# Nanobody mutations against ammonia monooxygenase

Target, ammonia monooxygenase from Chromatiaceae: MGSSVIATCSACGYQSEPLMIGGGMADFHALCAFPAYCAKGNHLLTINLFDDPCRCRTHRAVALPYNDPALVGEAGRNIVVSWNFDNRTAILTDGRYFCPACHQNTLSFADYGLMWD

Starting nanobody, numbered sequentially: QVQLQESGGGLVQAGGSLKLSCTASGLVSSIKTMGWFRQIARKKREFVASIILIDDVTNYLDSVKGRFIISRDDAKNTLYLQMNSLKPEDTAVYYCAASPRIGKLKEEKDYDYWGQGTQVTVSS

Backbone model:
């Protein structure tokens, strides 16, 4: 069962669609969905962390997963999501992240509450 | 381990122009954002301009917008600040700064690496 988050920017009001996180029961060996930033397209998207490198298919460019230190402005104290997969762990915290709309480190992730397969 | 070296400071008359340079060396591939700060007298360093290296998005202090232009040359690992229409209140020590984070970074604490500074003096 995968989970979901929503990203909101406290400075500019940007809000994402619900973002699918992790992997479904059938796909957990091959899929870990996670938010990423595509600089070429200047947008937030969902990618698969099993890909190396992660790519934005629309812009055919490398995308940075949001746990990349380059996108973390301030580390949070609490975990919002944590996914263990293939001897790795993907984490988003309640810290401050890079906002694709205003380019300030004012984006936050919150649990959306939707589960998915 | 990033080292930053500024150059191009000096004395200029009000209304004049000056172009500052900052050459980066060391682990330059780790740098995602670069910027310029200035320090007047013994005050806290003031943000002047920044540029995000992956997409060239810039940010400026309001009082320098339209007068200062930040730019870069990736081949030379060099950051520039073109300063036009200089005023006496632009007199300061100018510092180059670099950060491994992406964003419009305006605070001293956002930048990990700093140059030694170059003096700019604008006479009336």

All structures and binding outcomes here are computational predictions, and none has been measured.

## Mutant 1

Q: In the binder's CDR3, P100 grazes target A70, while I102 packs on target A70 and F98 and hydrogen-bonds to A70, backbone to backbone. Could P100->H with I102->T boost binding?

A: No, predicted binding falls sharply, and no reliable pose emerges. Losing proline's rigidity or isoleucine's hydrophobic bulk could be responsible.

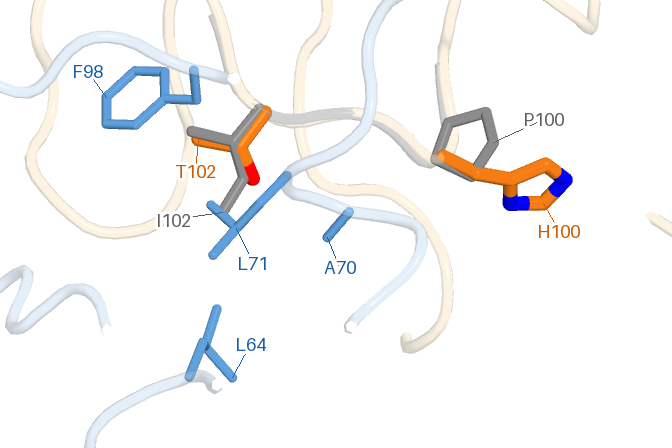
P100->H and I102->T on the earlier pose near target A70 and F98, with old side chains gray, new ones orange and target residues blue. The close-ups each come from a single predicted structure, whose polar contacts are dashed; only those that persist from model to model count as bonds in the text.

## Mutant 2

Q: In CDR3, R101 brushes target P69, A70, V72 and G73, and L105 brushes target N105. Does R101->S with L105->Y bind more strongly or weakly than the template, the best design so far?

A: Much more weakly, by prediction. The binder finds no convincing placement, and the two mutations' effects cannot be separated.

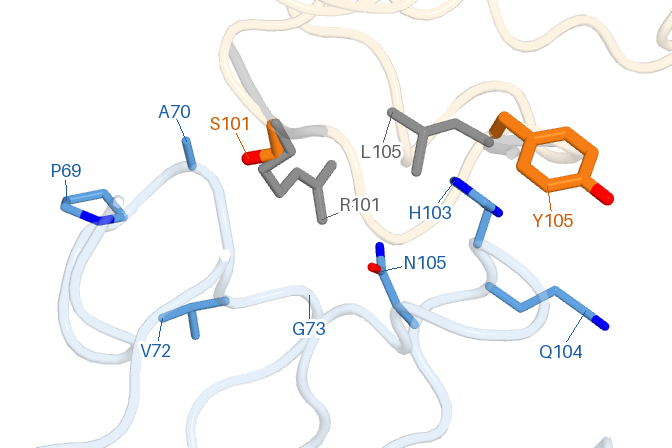
R101->S and L105->Y on the earlier pose, with target P69, A70 and N105.

## Mutant 3

Q: D55 in CDR2 lightly touches target Y37 and H103. Is D55->T worth making?

A: Probably, yes. A gain is predicted, and this becomes the template. T55 grazes target Y37 and A39, while binder I52 stops packing on target H103. The contacts explain little, though a neutral side chain may suit this partly hydrophobic spot better than a charged one.

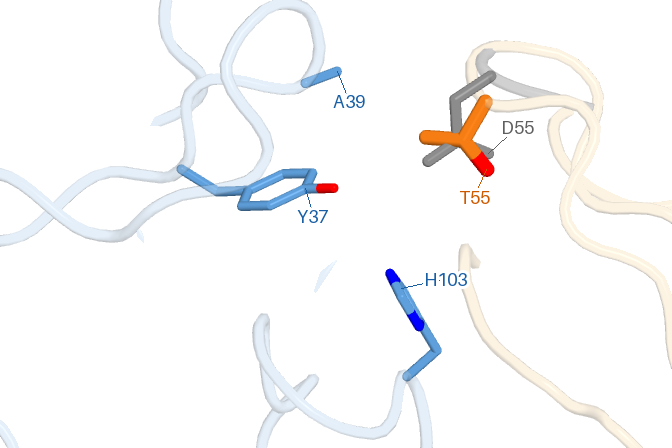
D55->T beside target Y37, A39 and H103.

## Mutant 4

Q: CDR3's I102 rests on target A70, L71 and F98, with a backbone hydrogen bond to A70. Keep or toss I102->L?

A: Keep; predicted binding improves, making this the template. L102 packs on target Y37 and F98, retains the A70 bond and adds a backbone hydrogen bond to target N105. Binder I52 also regains target H103. Leucine branches farther from the backbone, which may fit better between the aromatic rings.

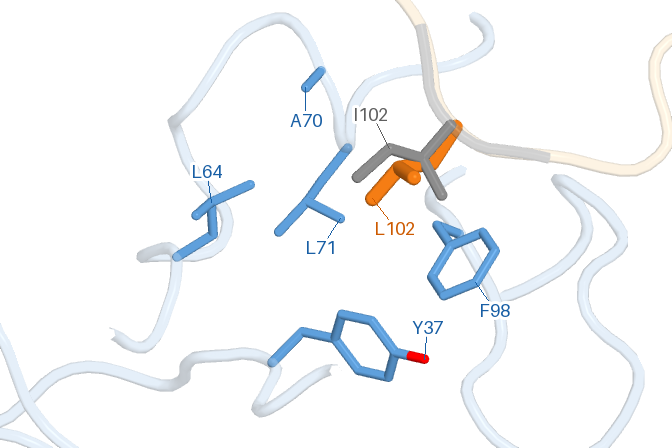
I102->L among target Y37, A70, L71 and F98.

## Mutant 5

Q: V57 in CDR2 packs against target H103. What does V57->T do to affinity?

A: It leaves predicted affinity about level, so V57 stays. T57 keeps the packing and adds a hydrogen bond to target H103, which binder T55 now also packs on. The new bond may only repay the cost of stripping water from the hydroxyl.

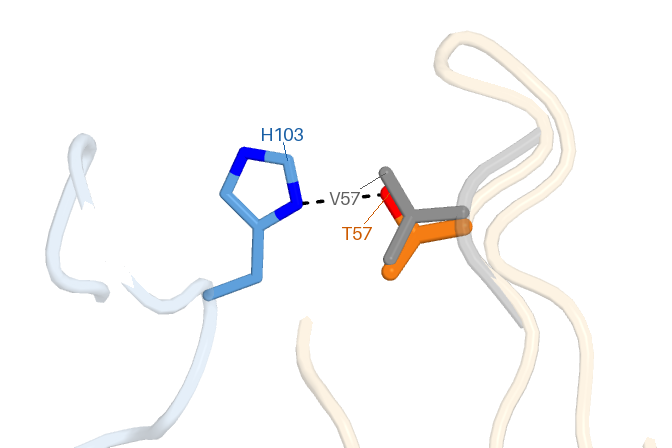
V57->T next to target H103.

## Mutant 6

Q: In CDR3, L102 packs on target Y37 and F98, and K104 lies against target H103 and Q104, bonding to the H103 backbone. Could L102->I with K104->L strengthen binding?

A: No, a steep drop is predicted, with no dependable pose. Isoleucine at 102 docked well earlier, so suspicion falls on losing the lysine, though that mutation is not tested alone.

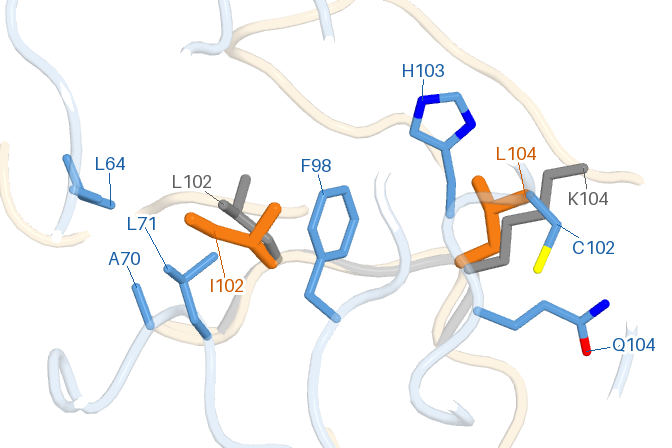
L102->I and K104->L on the earlier pose, near target F98, H103 and Q104.

## Mutant 7

Q: Binder R101 skims target P69, A70, V72 and G73. Is R101->Q stronger or weaker than the template?

A: Weaker, in the prediction. Q101 skims the same residues, so contacts do not explain the loss. Arginine's charge or reach may matter.

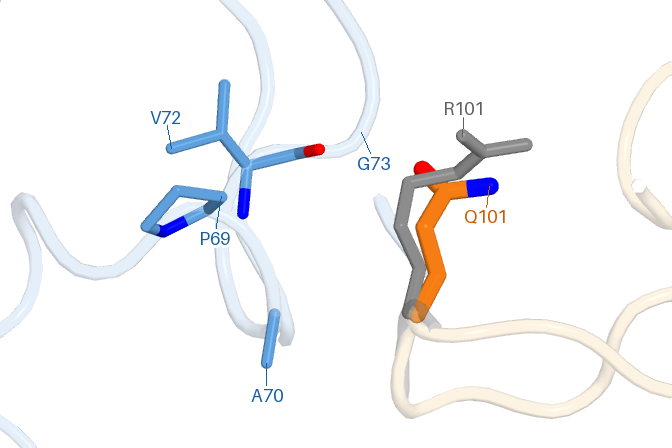
R101->Q alongside target P69, A70, V72 and G73.

## Mutant 8

Q: How about R101->F, at that same light contact with target P69, A70, V72 and G73? Worth it?

A: Probably not; predicted binding falls heavily and the pose becomes uncertain. A rigid, uncharged ring seems a poor substitute for flexible arginine.

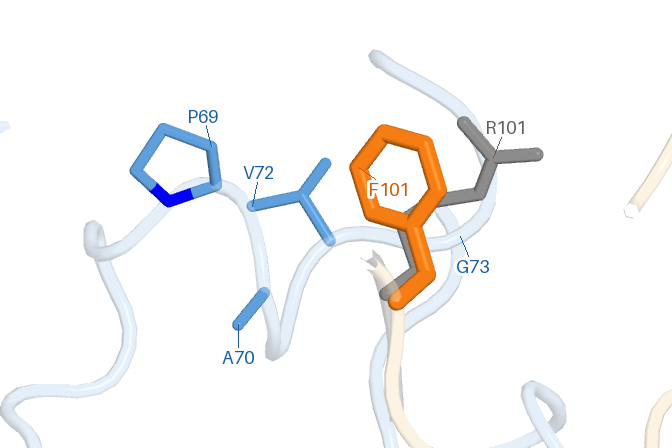
R101->F with target P69, A70, V72 and G73.

## Mutant 9

Q: Binder K104 packs on target H103 and Q104 and shares a backbone hydrogen bond with H103. Keep or toss K104->N?

A: Toss; binding is expected to worsen. N104 keeps both H103 interactions and adds a hydrogen bond to the backbone of target C102, but no longer packs on target Q104. Lysine's length or charge is apparently worth more than the extra bond.

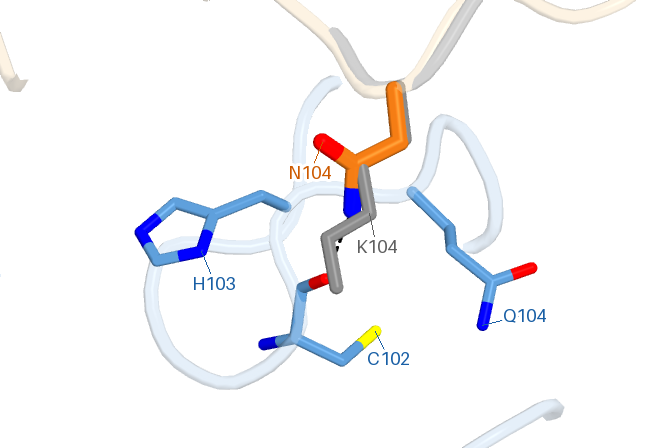
K104->N beside target C102, H103 and Q104.

## Mutant 10

Q: T55 in CDR2 grazes target Y37 and A39, and G103 in CDR3 grazes target F98, H103 and N105. What do T55->F and G103->V together do to affinity?

A: They lower predicted affinity greatly, leaving no trustworthy pose. Both add bulk, so either could crowd the interface.

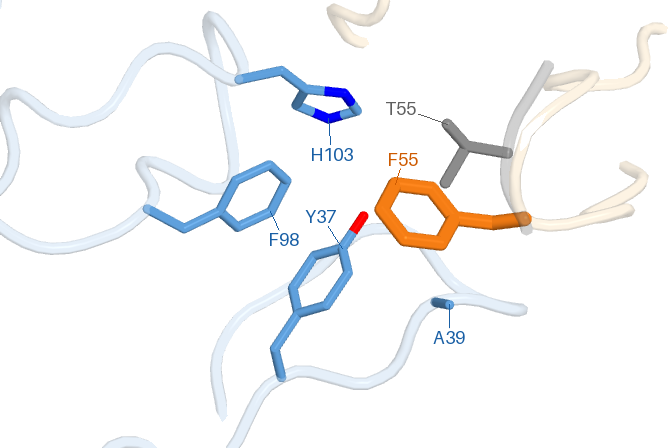
T55->F near target Y37, A39, F98 and H103.

## Mutant 11

Q: Binder L102 sits against target Y37 and F98, and binder L105 just reaches target N105. Could L102->E with L105->R improve binding?

A: No, predicted binding falls severely, and no pose is well supported. Burying a carboxylate in a hydrophobic patch is plausibly costly, but the arginine may share the blame.

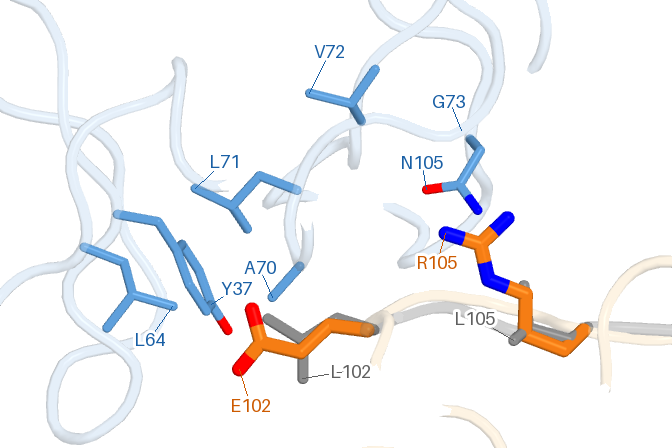
L102->E and L105->R on the earlier pose, near target Y37, L71 and N105.

## Mutant 12

Q: Binder L105 has only a glancing contact with target N105. Is L105->E alone stronger or weaker than the template?

A: Far weaker, as modelled, with no credible docking. So faint a contact cannot explain this; the leucine may instead support CDR3's shape.

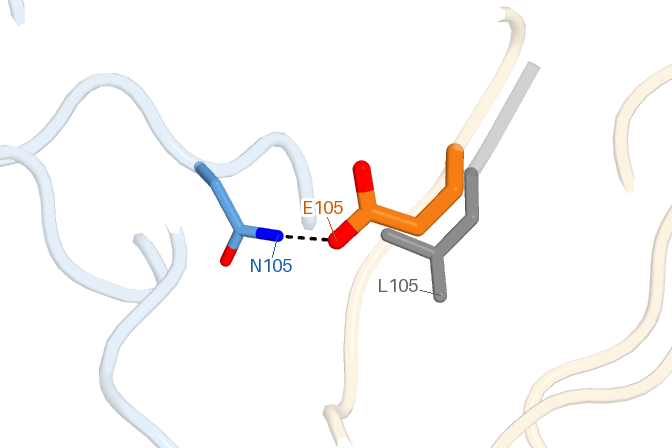
L105->E beside target N105.

## Mutant 13

Q: In CDR1, I31 makes no steady target contact, and K32 packs on target A70. Is I31->Y with K32->F worthwhile?

A: Probably, yes. A large gain is predicted, and the template takes both. Y31 packs on target L64, F32 has no lasting target contact, and binder I52 shifts from target H103 to F98. Tyrosine's reach to a new hydrophobic partner may help, but phenylalanine could contribute indirectly, and neither is tested alone.

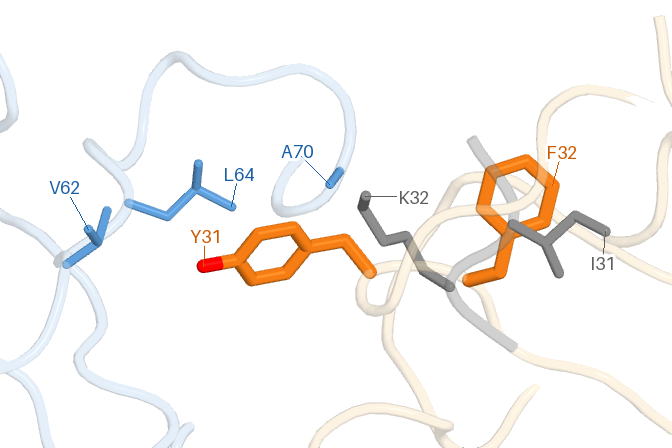
I31->Y and K32->F near target V62, L64 and A70, with the old binder laid onto the new pose.

## Mutant 14

Q: Binder P100 brushes target A70, and binder L105 brushes target N105. Keep or toss P100->L with L105->T?

A: Toss; computed binding is much worse. L100 still brushes target A70, T105 loses steady contact, and binder I52 comes off target F98. Either mutation might disturb the shape of CDR3.

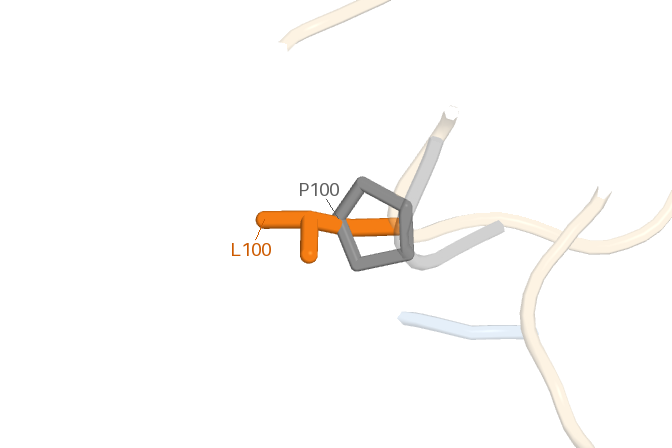
P100->L, with no target residue close enough to be drawn.

## Mutant 15

Q: Binder Y31 packs on target L64, while binder R101 skims target P69, A70, V72 and G73. What does Y31->V with R101->I do to affinity?

A: It cuts predicted affinity sharply. I101 packs on target A70, but V31 has no steady contact, binder I52 leaves target F98, and binder K104 leaves target Q104. Valine is probably too short to reach target L64, and losing the arginine may compound this.

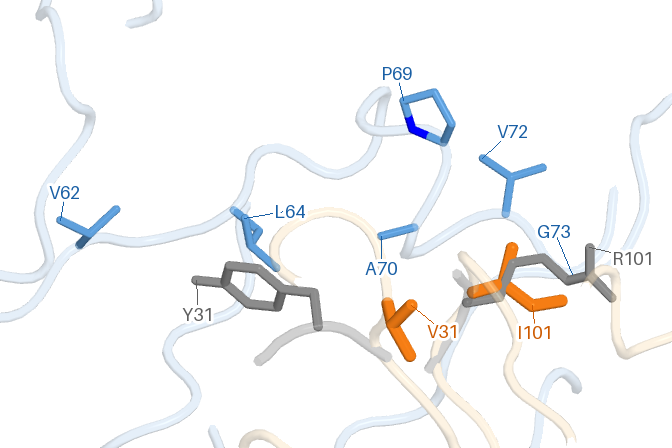
Y31->V and R101->I with target L64, P69, A70 and V72.

## Mutant 16

Q: Binder R101 still skims target P69, A70, V72 and G73. Could R101->F boost binding now that the template carries Y31 and F32?

A: No, a large loss is again predicted. The binder adopts a different pose, with F101 against target L49, F85, R88 and A90. Arginine may help favor the original placement.

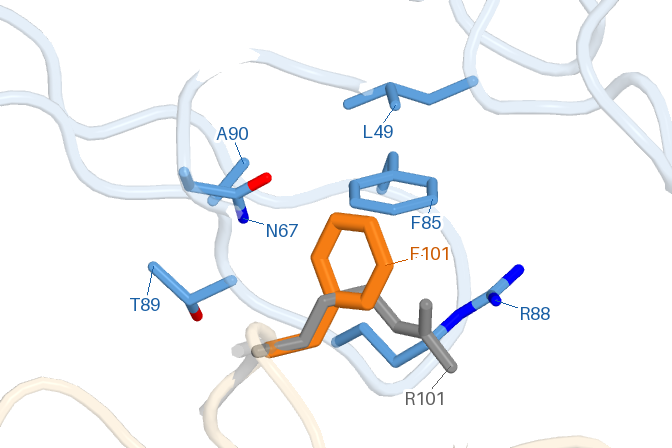
R101->F near target L49, F85, R88 and A90, with the old binder laid onto the new pose.

## Mutant 17

Q: Binder G103 lies lightly against target F98, H103 and N105. Is G103->N stronger or weaker than the template?

A: Much weaker, by prediction, and without a settled pose. Glycine sits between two residues that bond to the target through their backbones, where a side chain may distort the loop.

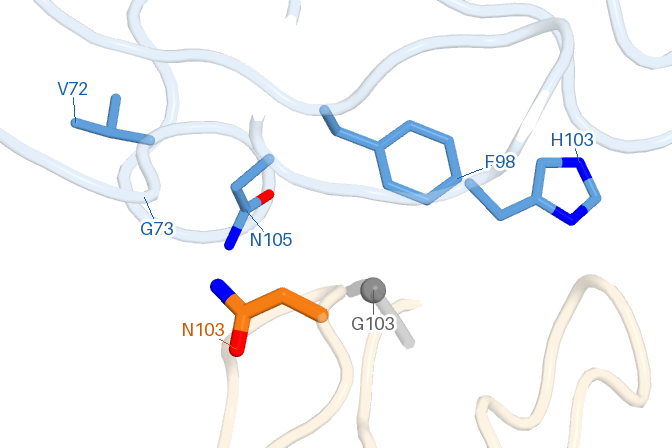
G103->N among target F98, H103 and N105.

## Mutant 18

Q: Is G103->M worth making at that light contact with target F98, H103 and N105?

A: Probably not; predicted binding drops steeply. M103 packs on target L71, G73, F98 and N105. However, binder L102 loses its bond to target N105, binder I52 leaves target F98, and binder K104 leaves target Q104. Making room for methionine seems to displace more valuable contacts.

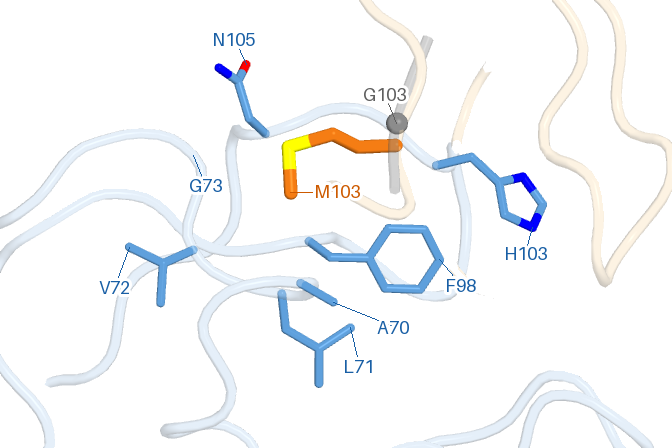
G103->M among target L71, G73, F98 and N105.

## What this target favors

The best design is mutant 13, carrying I31->Y, K32->F, D55->T and I102->L. It has a confidently modelled interface and is predicted to bind far better than the start.

Its sequence: QVQLQESGGGLVQAGGSLKLSCTASGLVSSYFTMGWFRQIARKKREFVASIILITDVTNYLDSVKGRFIISRDDAKNTLYLQMNSLKPEDTAVYYCAASPRLGKLKEEKDYDYWGQGTQVTVSS

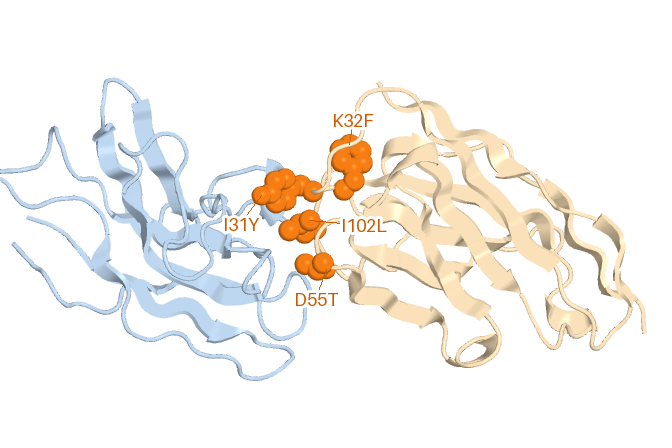
The final complex, with the target pale blue, the binder pale orange and the mutated side chains as orange spheres.

The predictions favor an interface centered on CDR3. Binder position 102 suits leucine, which packs on target Y37, L71 and F98 and makes backbone hydrogen bonds to target A70 and N105. Position 104 suits long, charged lysine, lying along target H103 and Q104 with a backbone bond to H103.

In CDR2, hydrophobic I52, I54 and V57 cover target F98, A39 and H103 respectively. Threonine does about as well as valine at 57 and beats aspartate at 55. In CDR1, the aromatic pair Y31 and F32 is favored, with the tyrosine reaching target L64.

The predictions argue against adding a side chain at binder G103, replacing R101 or putting a charge in place of L105, however light their contacts look. Binder P100 is also best left alone, although it is changed only in pairs. Extra packing or hydrogen bonds bring no predicted gain here when they cost the contacts already holding CDR3 in place.